The starting design was a 65-residue minibinder that rested a loop and two helices against its target, a bacterial phage ABA sandwich domain-containing protein.

The target sequence: MKIQATRKQYIPTWVNADILEELWKVNHSFYVESWVGEPRIGWFAYDIPDVRTGFHTADMYLKEIDGKLTVGFINGRHRTRWLLSKSLNFLPVGLEDSHFEKACEIGLAVARVLGHEEIEL

The starting binder: GPEPDFSLSELKIMFKDMQKNGASEEMIAFFQSQLKALVEAKGYDPSKFNFDDPVKIEEILKLLQ

This is the structural model for those sequences.
């Protein structure tokens, strides 16, 4: 399926699943440990009825809590947890554009998602 | 649609974090949309509230609990 940005300033980015997990745990109040059941219908695009033709990425940014680097979300914590439950090494997240270089430096971001790249979910 | 992504208790934490550390325009607009939805779900008219003033937002959060 296509990988689609949810917000213009949050550019789809391939992120390292293990590093995302380690960073996100620092943000205890907004950390989601698990997702159980079916993914939500609103996480997908349906250009063909009943067919998931696209995935709407989360809106993630870098932040600090008590001097420790972590991640935060505008929206998309639960779809991100659902992706993490699939044992992917890399997953697509909409990353705040101004944070891309820093995310690469810490190993969180691998590359921007290219316009032709798709994901099987 | 499906359940909102943020509970009232999570919105209270988010509000405190936004006041302490600042927030982007996108985060502020999203927070306001979530708070308006909760106000409406409780049977209040959102147009009667000020969602731009932190003091008024504190009052709304107390009203909803």
């Amino acid at each position: 399926m296509k990988i689609q940005a949810t917000r213009k300033q949050y550019i789809p980015t391939w992120v390292n699943a293990d590093i995302l997990e380690e960073l996100w745990k620092v943000n205890h109040s907004f950390y989601v440990e698990s997702w159980v059941g079916e993914p939500r219908i609103g996480w997908f695009a349906y250009d063909i009825p009943d067919v998931r033709t696209g995935f709407h990425t989360a809106d993630m940014y870098l932040k600090e809590i008590d001097g420790k680097l972590t991640v935060g979300f505008i929206n998309g914590r639960h779809r991100t947890r659902w992706l993490l439950s699939k044992s992917l090494n890399f997953l697509p997240v909409g990353l705040e554009d101004s944070h891309f270089e820093k995310a690469c430096e810490i190993g969180l971001a691998v590359a921007r998602v290219l316009g032709h790249e798709e994901i099987e979910l | 649609g499906p359940e909102p992504d943020f509970s009232l208790s999570e919105l209270k934490i988010m509000f405190k974090d936004m006041q302490k550390n600042g927030a982007s325009e996108e985060m502020i607009a999203f927070f306001q949309s979530q708070l308006k939805a909760l106000v409406e779900a409780k049977g209040y008219d959102p147009s009667k509230f000020n969602f731009d003033d932190p003091v008024k937002i504190e009052e709304i959060l107390k009203l909803l609990q």

In the binder's loop, D5 paired with target R40 and made a backbone hydrogen bond to R77, while F6 lay against target F30 and R77. On its first helix, E10 and I13 also met target F30, and E10 and D17 formed salt bridges with target R77 and K63. On its second, M27 and the binder's own F30 leaned on target I74. All structures and binding effects here are computed estimates that only experiments could confirm.

The first candidate was F6Y, and predicted binding went up sharply. The ring kept its place against target F30 and R77, and the added hydroxyl hydrogen-bonded to the backbone of target F73 and I74. Binder D5 also gained a hydrogen bond to target N75. The hydroxyl probably anchored a ring that already fitted, and this became the running best.

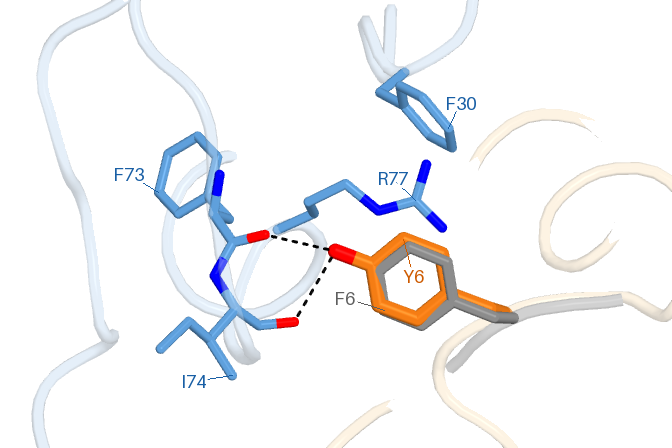
F6Y beside target F30, F73, I74 and R77, with the old side chain gray, the new one orange and target residues blue. Throughout, dashed lines are the polar contacts of just the one model drawn; a bond that most other predictions lack is treated as absent in the text.

M27Y came next, and the binder was likely far looser than the running best. The methionine had nestled against target Y61 and I74, but with tyrosine no reliable placement emerged. A rigid ring may have been hard to accommodate in this arrangement.

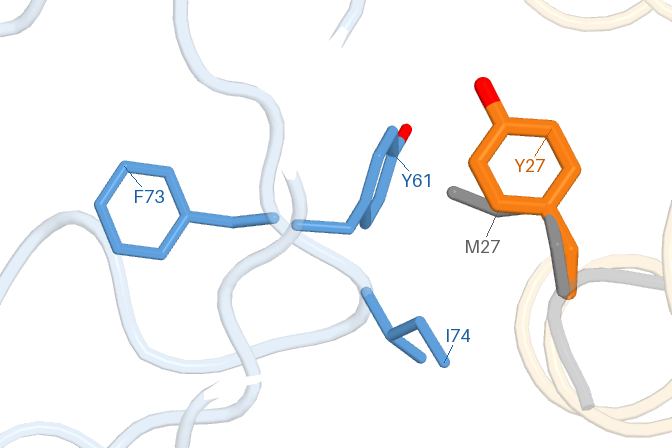
M27Y with target Y61, F73 and I74.

P4V with Y6F likely disfavored complex formation, and strongly. Binder P4 had only grazed target R40, and valine found no lasting partner. Phenylalanine still lay against target F30 and R77 but lost the backbone hydrogen bonds. That fitted a role for the hydroxyl, though removing the proline may also have mattered.

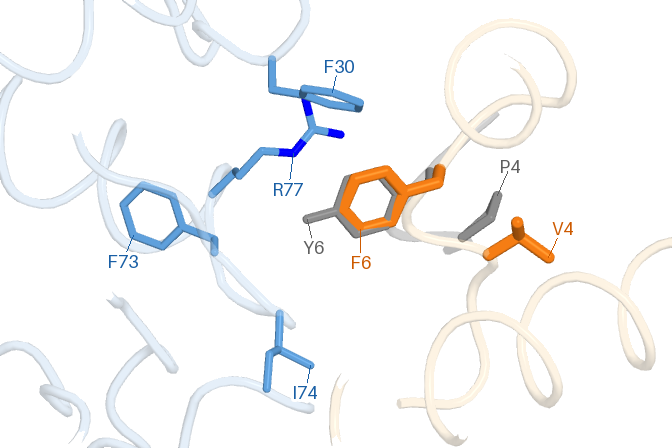
Y6F and P4V with target F30, F73, I74 and R77.

When introduced together, I13V and D17A greatly impaired predicted binding. Valine shortened a side chain that had covered target S29 and F30, and alanine removed the charge paired with target K63. The binder's position became uncertain, and either loss could have been responsible.

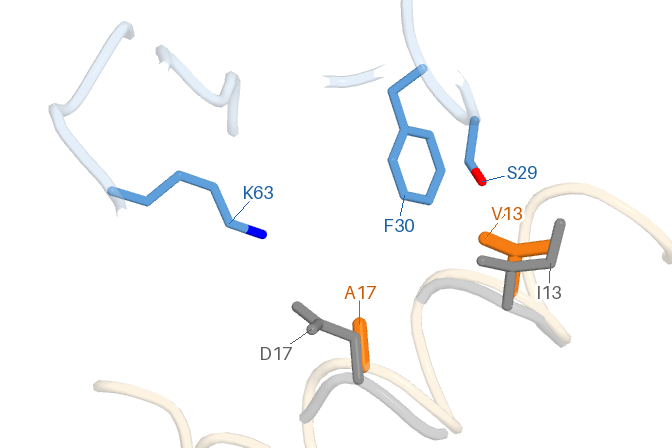
I13V and D17A overlaid on the earlier pose, with target S29, F30 and K63.

With M14L and E26R, the binder was expected to hold the target far more loosely. Binder M14 had rested on target F30, while E26 had just brushed target Q9 and I74. No convincing complex formed in the model, so the branched leucine and the reversed charge could not be judged separately.

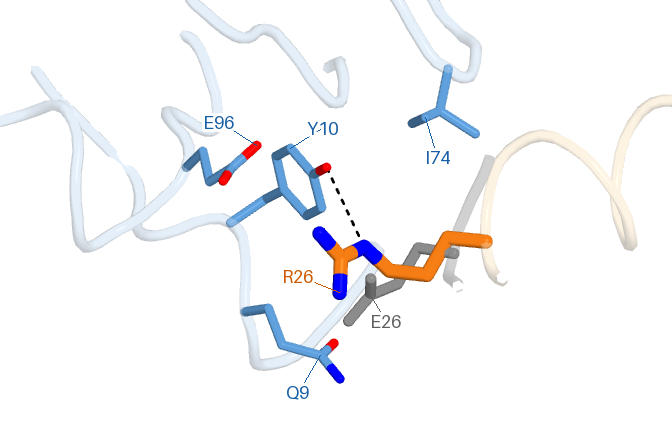
E26R with target Q9, Y10, I74 and E96.

Swapping in E3Q and D5Q left a much weaker predicted binder. Both acids had formed salt bridges with target R40, and D5 had also engaged target N75 and R77. Glutamine can hydrogen-bond but carries no charge, which may explain why the binder had no dependable position against this arginine-bearing surface.

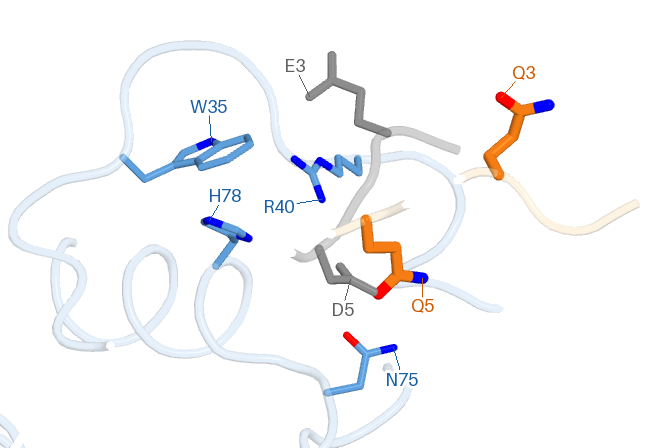
D5Q and E3Q overlaid on the earlier pose, with target W35, R40, N75 and H78.

For E3K with I13E, computed binding fell steeply. Lysine put a positive charge where the binder had paired with target R40, and glutamate replaced a hydrophobic contact with target S29 and F30. Both were plausible chemical mismatches, and the docking was unresolved.

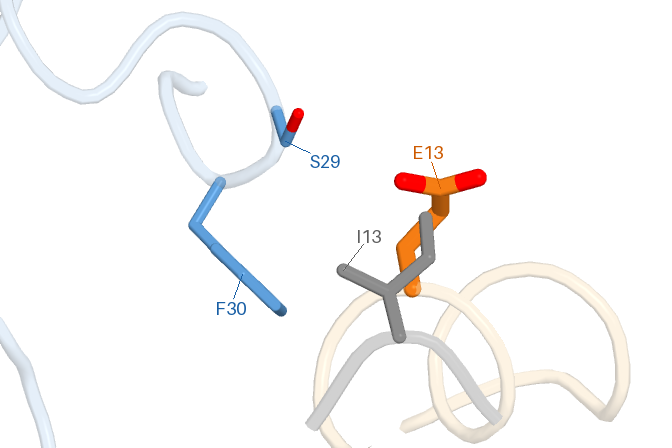
I13E with target S29 and F30.

Y6L with E10K was likely much looser than the running best. Leucine lacked the ring and hydroxyl that had engaged target F30, R77 and the nearby backbone, while lysine replaced the acid paired with target R77. With no trustworthy pose, repulsion from that arginine remained only a possible cause.

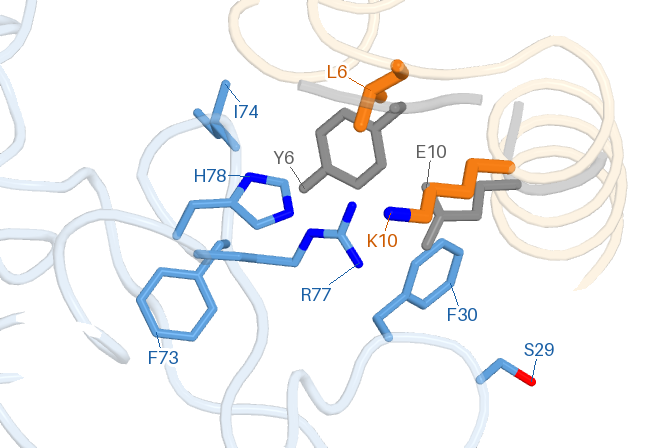
Y6L and E10K overlaid on the earlier pose, with target S29, F30, F73, I74, R77 and H78.

Y6W with D17Q likely worked heavily against complex formation. Tryptophan is aromatic, but it is bulkier and cannot put a donor where tyrosine's hydroxyl had met the target backbone. Glutamine gave up the salt bridge to target K63. The binder had no clear placement, and the running best still carried only F6Y.

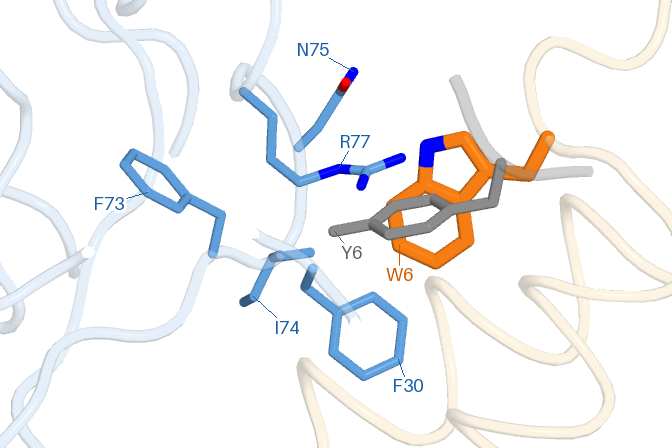
Y6W overlaid on the earlier pose, with target F30, F73, I74, N75 and R77.

Introduced as a pair, A29L and F30Q greatly improved predicted binding. Binder A29 had lacked a steady partner, whereas leucine reached target R7 and I74. The binder's F30 had lain on target I74 and N75; glutamine lay along Y61, F73 and I74, hydrogen-bonding to Y61 and the F73 backbone.

The pose shifted too. Binder D5 exchanged its bonds to target R40 and N75 for hydrogen bonds to the backbone of G76 and R77, and binder Y6 let go of the I74 backbone. Both substitutions were carried forward in the new running best.

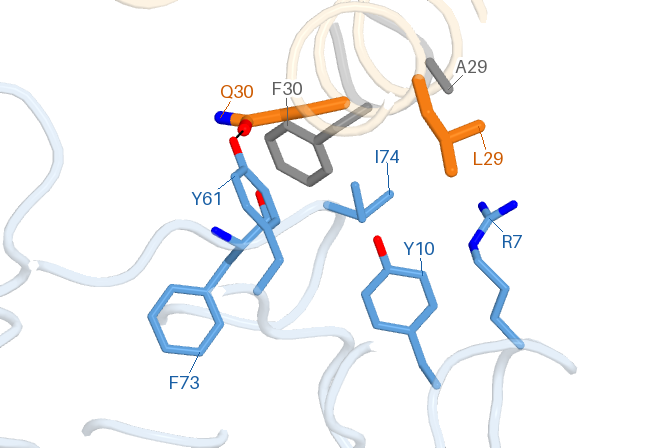
F30Q and A29L, with the old binder overlaid on the new pose, beside target R7, Y10, Y61, F73 and I74.

Once E3Y and Y6D were in place, the modelled binder held far more loosely. The first removed the salt bridge to target R40. The second left a short acid where a ring had lain against target F30 and R77 and reached the F73 backbone. No credible pose remained, so an acid near R77 apparently could not make up for those losses.

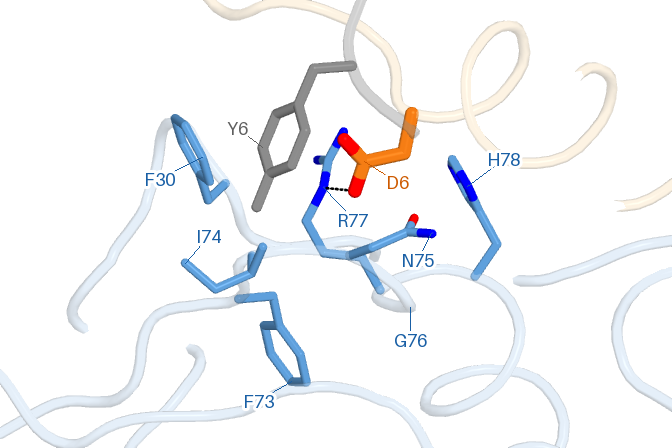
Y6D with target F30, F73, I74, N75, G76, R77 and H78.

Swapping in E10M and Q34A gave a far weaker predicted binder, without a settled position. Methionine might still have covered target F30 but could not form the salt bridge to R77. Alanine could not reproduce binder Q34's hydrogen bond to the target I74 backbone. Either polar link may have mattered.

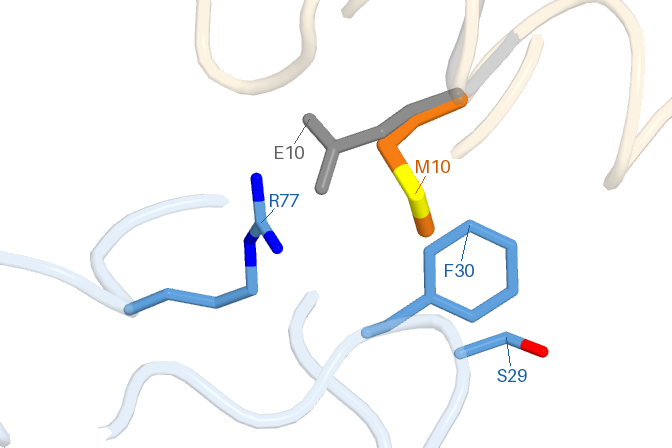
E10M overlaid on the earlier pose, with target S29, F30 and R77.

With Q30F alone, predicted binding dropped sharply. Phenylalanine returned to target I74 and N75, giving up the hydrogen bonds to Y61 and F73. The pose shifted, and binder D5 lost its hydrogen bonds to the target G76 and R77 backbone. Some earlier contacts returned, including binder D17 with target K63, but evidently did not compensate. Since L29 stayed, this isolated the value of glutamine.

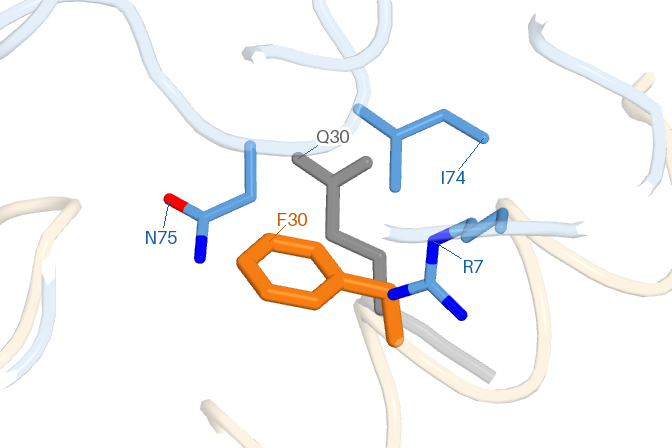
Q30F, with the old binder overlaid on the new pose, beside target R7, I74 and N75.

Y6K with I13L was likely far looser than the running best, and its placement was uncertain. Lysine traded the ring and hydroxyl for a positive charge near target R77. Leucine kept position 13 hydrophobic but changed the shape offered to target F30. The lysine seemed the harsher change, though it was not tested alone.

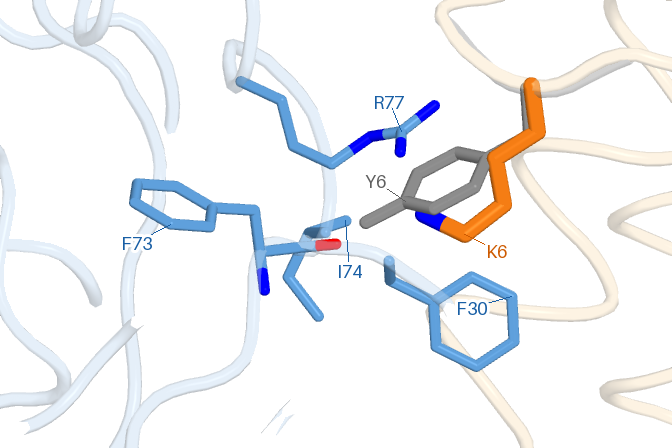
Y6K overlaid on the earlier pose, with target F30, F73, I74 and R77.

E3L with Y6L likely disfavored the complex by a wide margin. These leucines could supply neither the salt bridge to target R40 nor the hydrogen bond to the target F73 backbone. The binder could not be reliably placed, suggesting that hydrophobic bulk alone did not serve this loop.

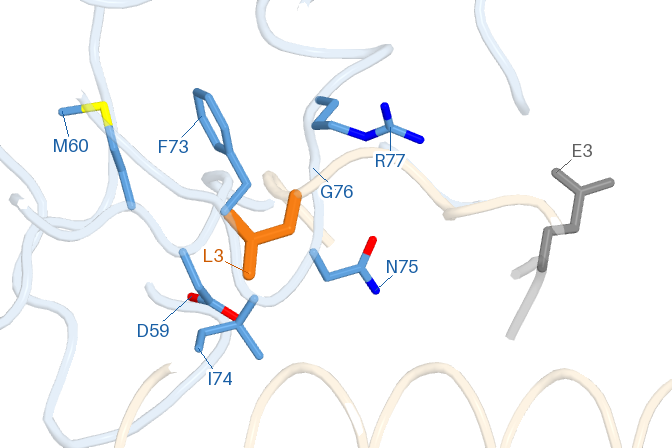
E3L overlaid on the earlier pose, with target D59, M60, F73, I74, N75, G76 and R77.

When introduced into this binder, E26R and M27L impaired predicted binding. Binder E26 had lain against target Y61 and H99, close to the like charge of E96. Arginine kept the Y61 contact, formed a salt bridge with E96 and hydrogen-bonded to H99. Leucine, however, lost methionine's contact with Y61. That loss may have outweighed the charge pairing, or arginine may have carried a cost of its own.

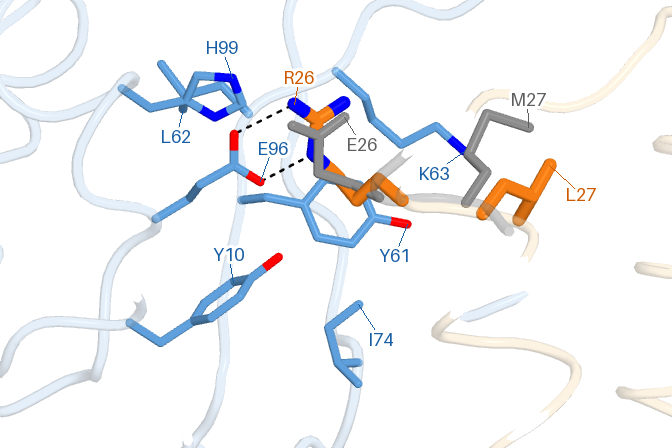
E26R and M27L with target Y10, Y61, L62, K63, I74, E96 and H99.

With L29E and Q30F, the binder was expected to bind more loosely. Glutamate lost leucine's contacts with target R7 and I74. Phenylalanine again gave up glutamine's hydrogen bonds, and the pose shifted, loosening binder D5 from target G76 and R77. The decline was smaller than with Q30F alone, so leucine's own contribution remained uncertain.

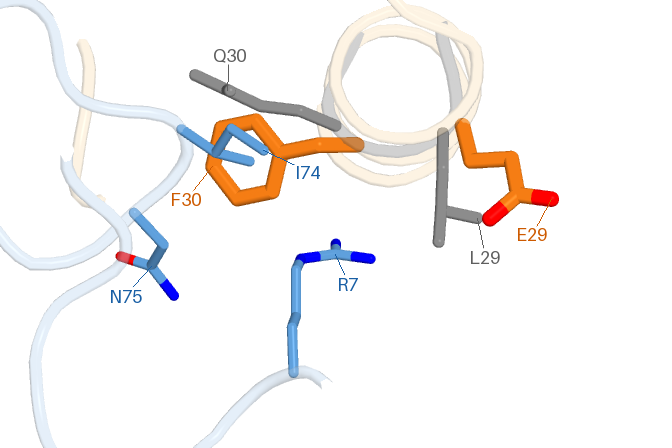
Q30F and L29E, with the old binder overlaid on the new pose, beside target R7, I74 and N75.

Swapping in S7T and M27Y left a much stronger predicted binder, and both were kept. Neither serine nor threonine at position 7 held a steady target contact. Methionine had rested on target Y61, whereas tyrosine only skimmed target F30, Y61 and K63, and binder Q30 lost its hydrogen bond to the target F73 backbone. These contacts did not explain the gain. M27Y had fared badly earlier, so the shifted pose or the accompanying threonine may have changed its effect.

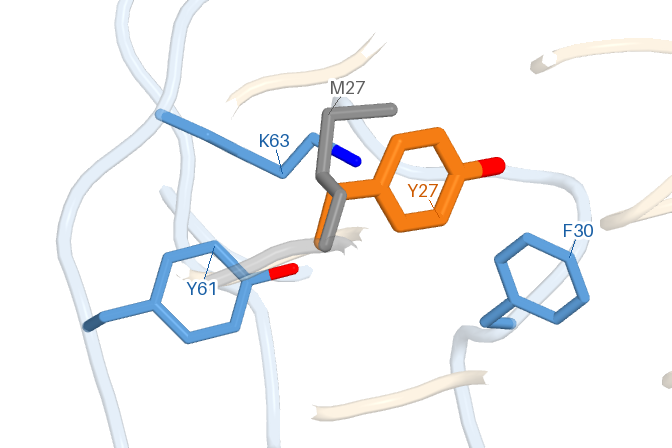
M27Y with target F30, Y61 and K63.

That candidate was the best overall, carrying F6Y, S7T, M27Y, A29L and F30Q. It had a confidently modelled interface and was predicted to bind far better than the start.

Its sequence: GPEPDYTLSELKIMFKDMQKNGASEEYILQFQSQLKALVEAKGYDPSKFNFDDPVKIEEILKLLQ

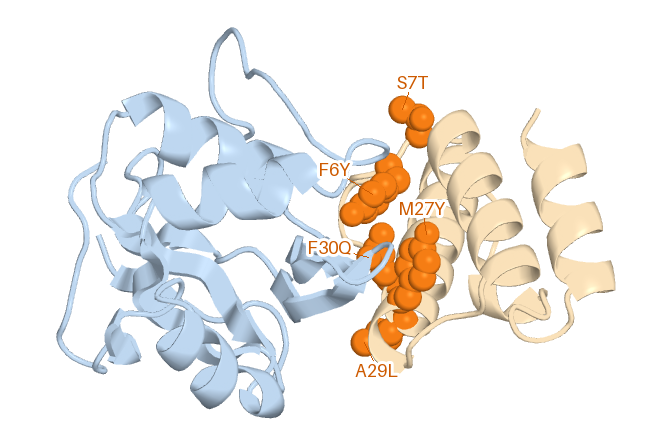
The final complex, with the target pale blue, the binder pale orange and side chains that differ from the start as orange spheres.

For this target, the predictions most clearly favor tyrosine at binder position 6, with its ring against target F30 and R77 and its hydroxyl on the F73 backbone, and glutamine at position 30, hydrogen-bonded to target Y61. On the weaker evidence of paired substitutions, they favor acids at 3, 5 and 10 facing target R40 and R77, hydrophobic I13 and M14 over target F30, and Q34 reaching the target I74 backbone. Binder L29 adds contact with target R7 and I74, and E26 lies against Y61 and H99, though neither was shown to be essential. T7 and Y27 are supported only together and in this setting.

The predictions argue against replacing Y6, restoring phenylalanine at binder position 30, or neutralizing or reversing the acids near the target's arginines. Overall, they favor a binder that covers the target's exposed hydrophobic side chains while placing polar groups precisely along its backbone from F73 to R77.